# Mutating a nanobody against phosphopantetheine adenylyltransferase

The target was phosphopantetheine adenylyltransferase.

Target sequence: MRAVFPGSFDPATQGHLDVARRAASMFDEVVMCVLTNPKKTGRLPLAERLALLADMTSDLANVTVDSSAGRLLVDYCRGAGIGVIVRGLRTLDDLEHELPMAQTNRHLSGIETLFVPADPAHAYISSTLISATTQR

Starting nanobody, numbered sequentially along the chain: EVQLLESGGGEVQPGGSLRLSCAASGFTAPIYASSWYRQAPGKQREWVSVIADDGNIYYAESVKGRFTISRDNAKNTLYLQMSSLRAEDTAVYYCAKLVFDGGRWRNYWGQGTLVTVKP

Predicted starting complex, target first:
Amino acid sequence: MRAVFPGSFDPATQGHLDVARRAASMFDEVVMCVLTNPKKTGRLPLAERLALLADMTSDLANVTVDSSAGRLLVDYCRGAGIGVIVRGLRTLDDLEHELPMAQTNRHLSGIETLFVPADPAHAYISSTLISATTQR
Amino acid sequence: EVQLLESGGGEVQPGGSLRLSCAASGFTAPIYASSWYRQAPGKQREWVSVIADDGNIYYAESVKGRFTISRDNAKNTLYLQMSSLRAEDTAVYYCAKLVFDGGRWRNYWGQGTLVTVKP
């Protein structure tokens, strides 16, 4: 089964890599898909997000990197032969935002979302890193 | 074999200027993006600037207005014109090129050139 790990990855973090590595152990293939809105500015250009992900995942043979703009995630999933969406969870606040999205995607497409709980060590580091990276 | 070779580093006084070059050879796939990065001693490597295949140019906020990225496709050379240099610009500067080859994104790196801004 082919899974997608979607996100802005702006920038990608070690927490993102941890989730990707764990998903890669559970599925035949994992696509890390950078989702962009052409009308929004992120912190990093798309090219830099792709470059970081390519470097970070270079040792994971069954992980590939892709990008998608202006499409519903479920439409991307159909076109790419994706059977499941993978998301990382660090906090209850994440779940509050992630759960409605997962329910909507299942309603629209039948594609399920699997949540990977954050490693406590990476959750601590990721929380600190997220604060630091918002100043970029 | 893909090769990226940076040059033009050196010592400079605060407020001074340097021009870095990155000569490229051996690429068989189209280059999606050409970038400059830097790594100060004891710090993580950070992105500085990128020019994408569509010609769009982006800069990190810390260098915007002081650094100018450019390229000469006839010479397969990427440039970084640095002006108004500050002590915090001291770092090893790397060029990188992102390609999509064999169904995968690959990022190639040069070996770096040292820039030192004297106190």
């Amino acid at each position: 089964m082919r899974a997608v790990f979607p996100g802005s990855f702006d920038p990608a973090t070690q927490g993102h890599l941890d989730v990707a590595r764990r998903a890669a152990s559970m599925f035949d293939e994992v696509v890390m898909c950078v989702l962009t809105n052409p009308k929004k500015t992120g912190r990093l250009p798309l090219a830099e997000r792709l470059a970081l992900l390519a470097d970070m995942t270079s040792d994971l043979a069954n992980v590939t990197v892709d990008s998608s703009a202006g499409r519903l995630l479920v439409d991307y999933c159909r076109g790419a032969g994706i059977g499941v969406i993978v998301r990382g969870l660090r906090t209850l606040d994440d779940l509050e935002h992630e759960l409605p999205m997962a329910q909507t995607n299942r309603h629209l497409s039948g594609i399920e979302t699997l949540f990977v709980p954050a490693d406590p060590a990476h959750a601590y580091i990721s929380s600190t890193l997220i604060s630091a990276t918002t100043q970029r | 074999e893909v090769q990226l070779l940076e040059s033009g580093g050196g010592e400079v006084q605060p407020g001074g200027s340097l021009r870095l070059s990155c000569a490229a050879s051996g690429f068989t796939a189209p280059i999606y993006a050409s970038s400059w990065y830097r790594q100060a001693p004891g710090k993580q490597r950070e992105w500085v600037s990128v020019i994408a295949d569509d010609g769009n140019i982006y800069y990190a906020e810390s260098v915007k207005g002081r650094f100018t990225i450019s390229r000469d496709n006839a010479k397969n050379t990427l440039y970084l014109q640095m002006s108004s240099l500050r002590a915090e610009d001291t770092a090893v500067y790397y060029c990188a090129k992102l390609v999509f080859d064999g169904g995968r994104w690959r990022n190639y790196w040069g070996q770096g050139t040292l820039v030192t801004v004297k106190p």

Every structure here was predicted, and every verdict on binding was computed from those models rather than measured.

## 1. A52D and R104G

The nanobody's A52, in CDR2, had no consistent contact, while R104, in CDR3, hydrogen-bonded to the backbone of target V63. The design was predicted to bind worse than the start. It could not be placed reliably on the target, perhaps because glycine removed that bond and loosened the loop, although the aspartate may have contributed.

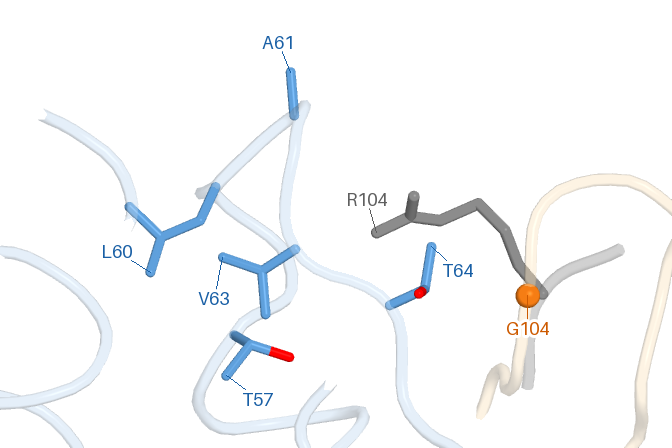
R104G near target T57, L60, A61, V63 and T64, with the old side chain gray, the new residue orange and the target blue. Dashes in these pictures mark polar contacts in a single prediction; the text counts only contacts that most of the models share.

## 2. Y32F and W105V

Y32 in CDR1 rested against target A47 and L50, and W105 in CDR3 against target L50 and V65. The calculation strongly disfavored these mutations and found no convincing binding mode. Valine may be too short to cover that hydrophobic patch, though its effect was not isolated.

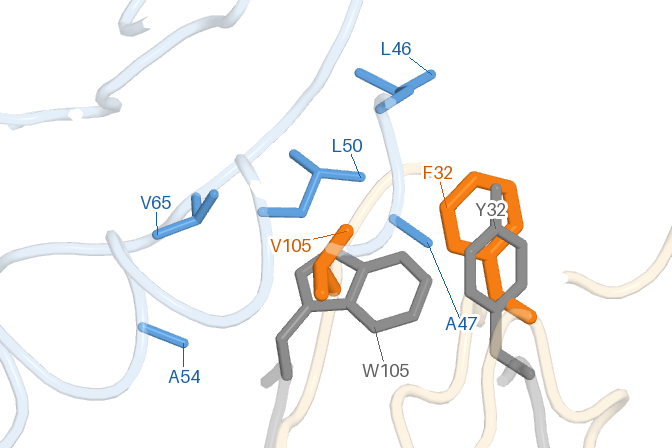
Y32F and W105V beside target A47, L50 and V65.

## 3. R104I and N107M

Both CDR3 residues made hydrogen bonds, R104 to the backbone of target V63 and N107 to target D55. Predicted binding was far worse, with no dependable placement. Neither hydrophobic replacement could preserve those side-chain bonds, but whether that caused the drop was unclear.

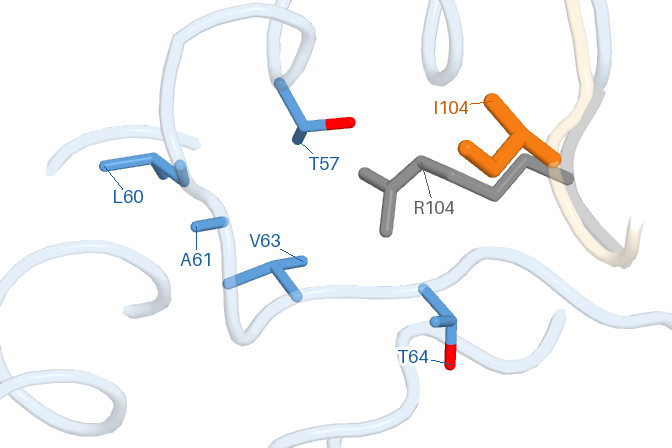
R104I laid onto the earlier design's pose, near target A61, V63 and T64.

## 4. W105F and N107L

W105 covered target L50 and V65, and N107 bonded to target D55. This design was predicted to bind better and became the current lead.

F105 kept both of tryptophan's partners with a smaller ring. L107 gave up the hydrogen bond and lay against A51 and D55 on the target helix. Elsewhere, R104 gained contact with target T64, while the nanobody's V50 left target P45. A closer nonpolar fit may explain the gain, but neither mutation can take sole credit.

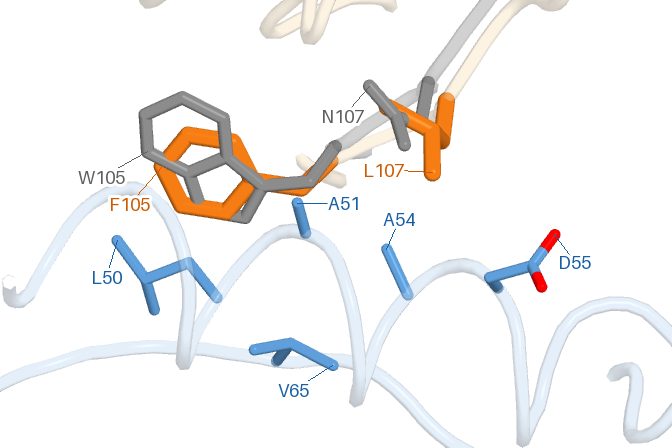
W105F and N107L beside target L50, A51, D55 and V65.

## 5. A52E and F100Y

Neither A52 in CDR2 nor F100 in CDR3 touched the target consistently. The calculation favored the pair, and both joined the current lead.

E52 reached target A47, and the new hydroxyl of Y100 hydrogen-bonded to target D66. Meanwhile, the nanobody's W47 lost target L44, and R104 lost a bond to the backbone of target A61. The reach of the longer side chains plausibly outweighed these losses.

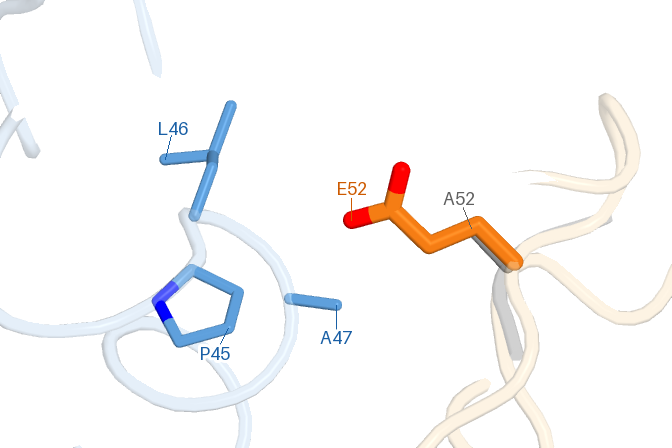
A52E beside target P45, L46 and A47.

## 6. Y58L and L107M

Y58 in CDR2 sat against target P45, and L107 against target A51 and D55. The design was predicted to bind far worse, and its position on the target was uncertain. Aromatic rings often stack well on proline, so losing tyrosine may have hurt, as may the extra flexibility of methionine.

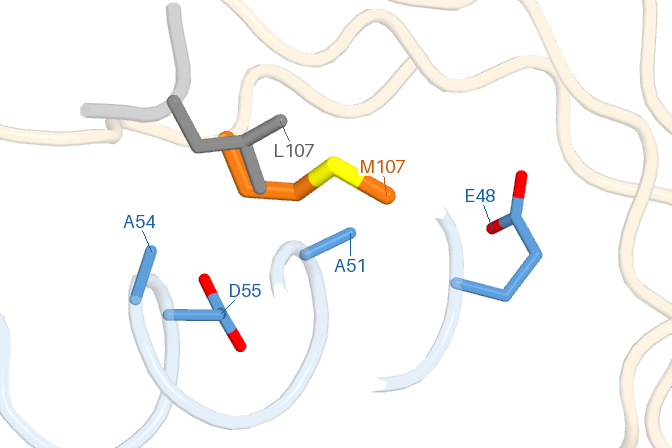
L107M near target E48, A51, A54 and D55.

## 7. Y32S and Y100F

Y32 touched target A47 and L50, while Y100 bonded to target D66. This combination was disfavored by the calculation. S32 had no lasting contact, and F100, lacking the hydroxyl, only grazed D66. Thinning the interface in both places may have been costly, but the two effects could not be separated.

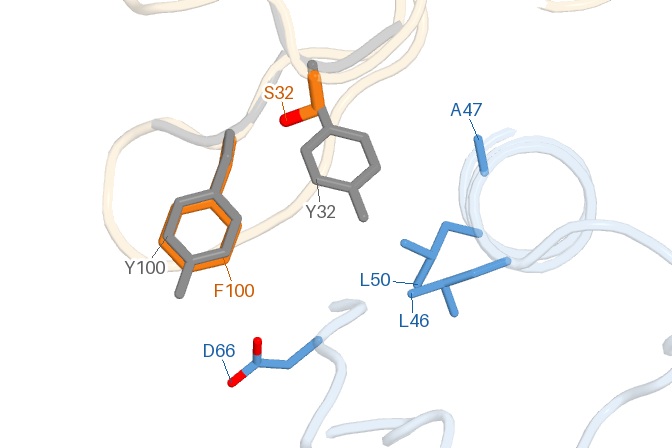
Y32S and Y100F with target A47, L50 and D66.

## 8. A33G and I57A

A33 in CDR1 just brushed target A47, and I57 in CDR2 had no regular partner. Predicted binding was about the same, so the current lead stayed. The smaller residues behaved like the originals, and the nanobody's V50 regained target P45. Both side chains probably contributed little.

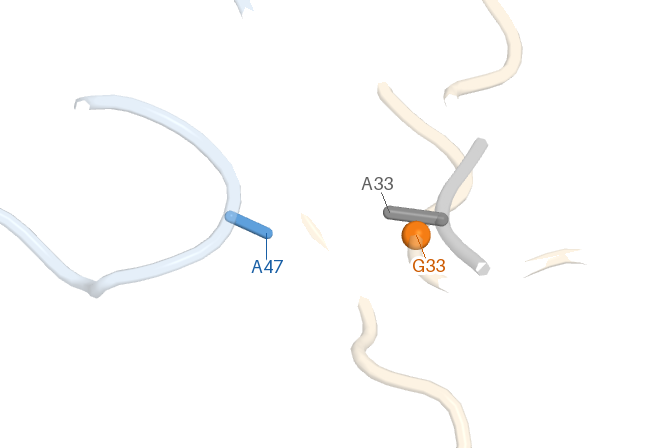
A33G beside target A47.

## 9. Y32F and L107F

Y32 lay against target A47 and L50, and L107 against target A51 and D55. With phenylalanine at both sites, the nanobody was predicted to bind worse. F32 kept its partners and V50 regained target P45, but F107 retained only A51. A rigid ring may suit that helix surface less than leucine, although the lost hydroxyl at 32 could also matter.

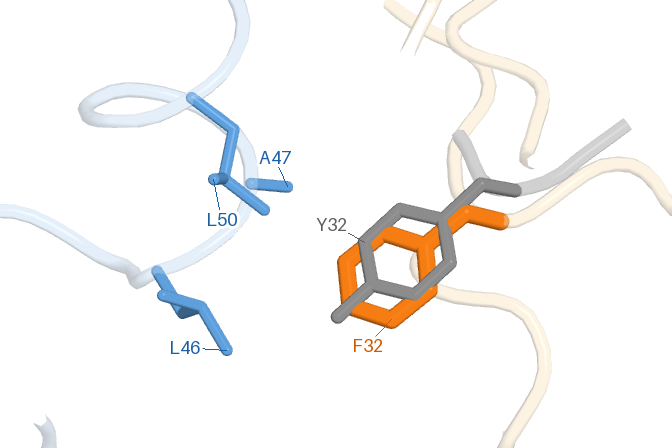
Y32F beside target L46, A47 and L50.

## 10. L98M and Y100D

L98 in CDR3 nestled against target A47, L50 and A51, and Y100 bonded to target D66. The design was heavily disfavored by the calculation and gave no reliable complex. Aspartate near D66 would probably be repelled, and methionine may have fitted the helix less snugly than branched leucine.

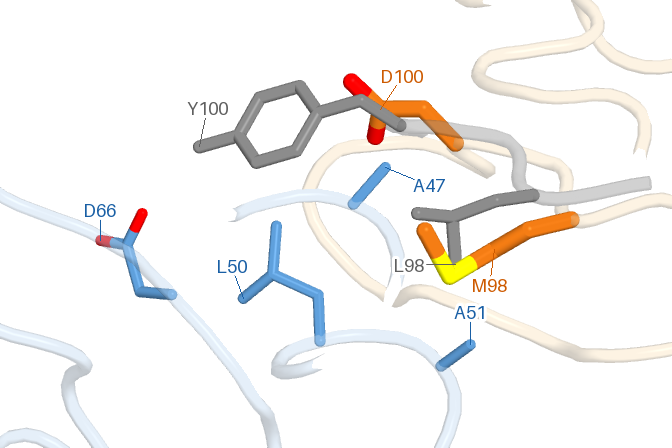
L98M and Y100D with target A47, L50, A51 and D66.

## 11. A33P and F105V

A33 skimmed target A47. F105 contacted target L50, V65 and D66, and its backbone hydrogen-bonded to that of V65. Predicted binding fell sharply, leaving no trustworthy arrangement to inspect. As in design 2, valine removed the ring at 105, a likely cost, while proline may also have distorted CDR1.

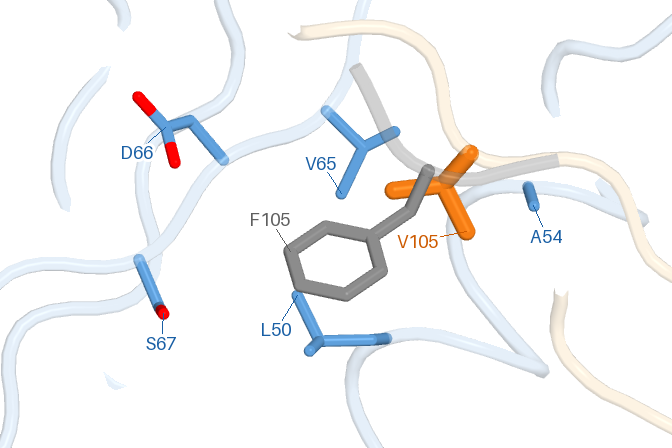
F105V near target L50, V65 and D66.

## 12. Y58M and R104Y

Y58 leaned on target P45, and R104 on target T64. This design was predicted to bind far worse. Both replacements kept the same partners, so the contacts did not explain the drop. One possibility is that methionine substituted poorly for a flat ring against proline.

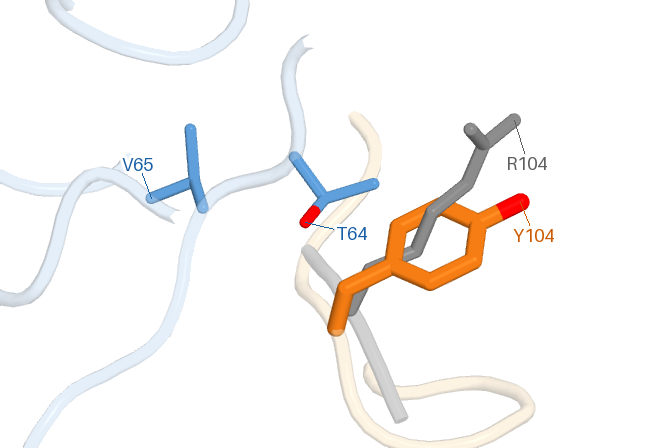
R104Y beside target T64 and V65.

## 13. R104V and F105H

R104 touched target T64, while F105 spanned target L50, V65 and D66. The calculation strongly disfavored the pair. V104 still met T64, and H105 kept L50, V65 and a bond to the V65 backbone, but lost D66. Histidine's smaller, more polar ring may suit this largely hydrophobic patch poorly, though valine could share the blame.

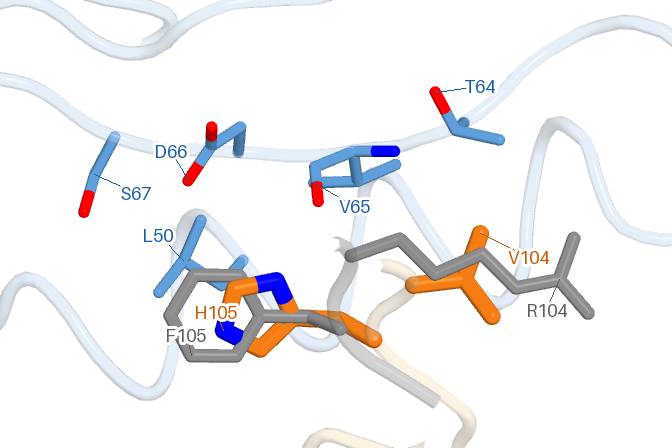
R104V and F105H with target L50, T64, V65 and D66.

## 14. Y100K and L107N

Y100 bonded to target D66, and L107 rested on target A51 and D55. The prediction was essentially unchanged, and the current lead was kept.

K100 made only glancing contact with D66, while N107 restored the original hydrogen bond to D55. The nanobody's V50 regained target P45, and F105 lost target D66. Gains and losses may have cancelled.

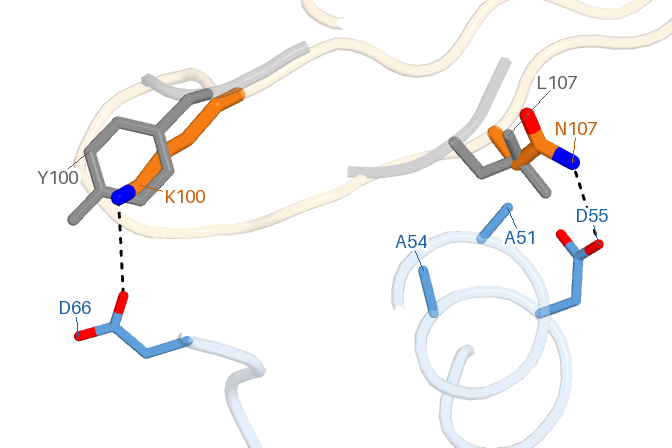
Y100K and L107N with target A51, D55 and D66.

## 15. Y32K and R104H

Y32 covered target A47 and L50, and R104 met target T64. The design was favored by the calculation and became the current lead.

K32 had no stable contact, H104 stayed on T64, and the nanobody's V50 returned to target P45. That return also occurred in designs that did not improve, so the contacts offered no clear explanation. The ring at 32 was apparently dispensable in this setting.

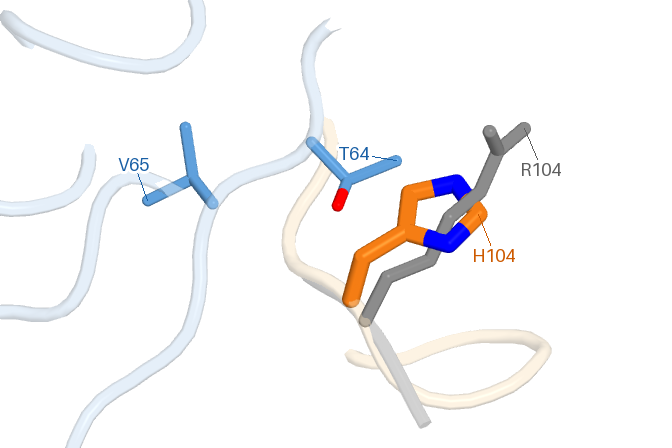
R104H beside target T64 and V65.

## 16. E52G and F105L

In the current lead, E52 touched target A47 and hydrogen-bonded to its backbone. F105 covered target L50, V65 and D66 and paired with the V65 backbone. The mutant was predicted to bind much worse and found no well-defined position. Glycine could not supply glutamate's bond, and leucine lacked the flat aromatic face, so either loss may have been responsible.

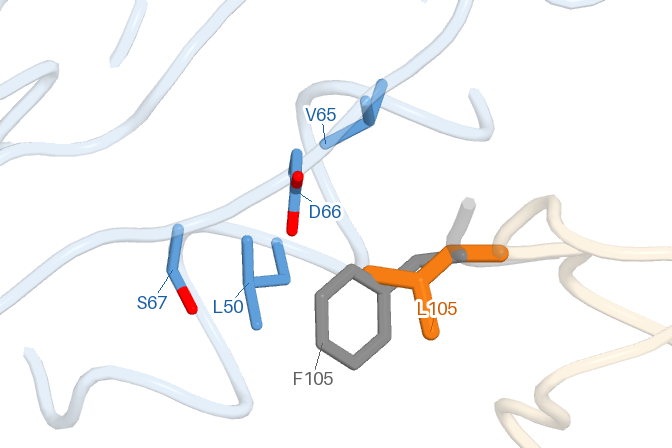
F105L near target L50, V65, D66 and S67.

## 17. Y100K and L107Q

Y100 bonded to target D66, and L107 now touched just target A51. The calculation disfavored this design by a wide margin, even though K100 formed a salt bridge with D66 and Q107 kept A51. Unlike asparagine in design 14, glutamine made no bond to target D55, perhaps leaving its polar group unsatisfied. Those designs also differed at 32 and 104, so the comparison is only suggestive.

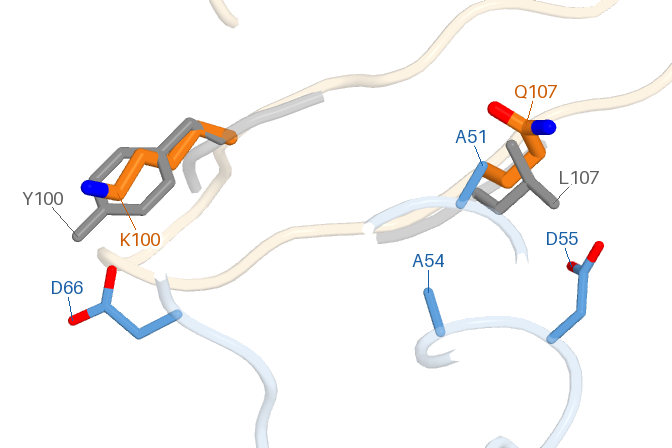
Y100K and L107Q with target A51, D55 and D66.

## What this target wants from a binder

The best overall was design 15, carrying Y32K, A52E, F100Y, R104H, W105F and N107L. It had a confidently modelled interface and was predicted to bind far better than the start.

Final sequence: EVQLLESGGGEVQPGGSLRLSCAASGFTAPIKASSWYRQAPGKQREWVSVIEDDGNIYYAESVKGRFTISRDNAKNTLYLQMSSLRAEDTAVYYCAKLVYDGGHFRLYWGQGTLVTVKP

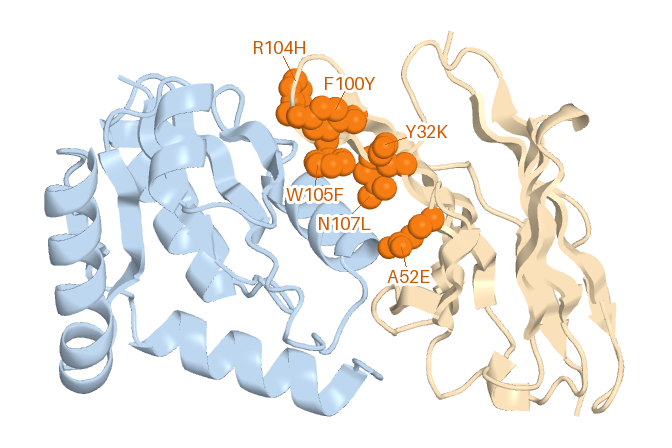
The final complex, with the target pale blue, the nanobody pale orange and the side chains that differ from the start as orange spheres.

The predictions favor a hydrophobic center in CDR3, with L98 on target A47, L50 and A51, and phenylalanine at 105 linking that helix to the strand at target V65 and D66. Leucine suits position 107, though asparagine bonded to target D55 appears tolerable. The nanobody's W47, V50 and Y58 gather around target P45.

Around this center, they favor hydrogen-bonding side chains: framework Y37 to target E48, framework W109 to target D55, E52 to the backbone of target A47, and Y100 to target D66. Histidine at 104, against target T64, was favored together with lysine at 32, while positions 33 and 57 tolerated trimming.

Because mutations came in pairs, warnings about single residues remain inferences. The predictions argue against valine, leucine or histidine at nanobody position 105, losing the ring at 58, aspartate at 100, and methionine, phenylalanine or glutamine at 107.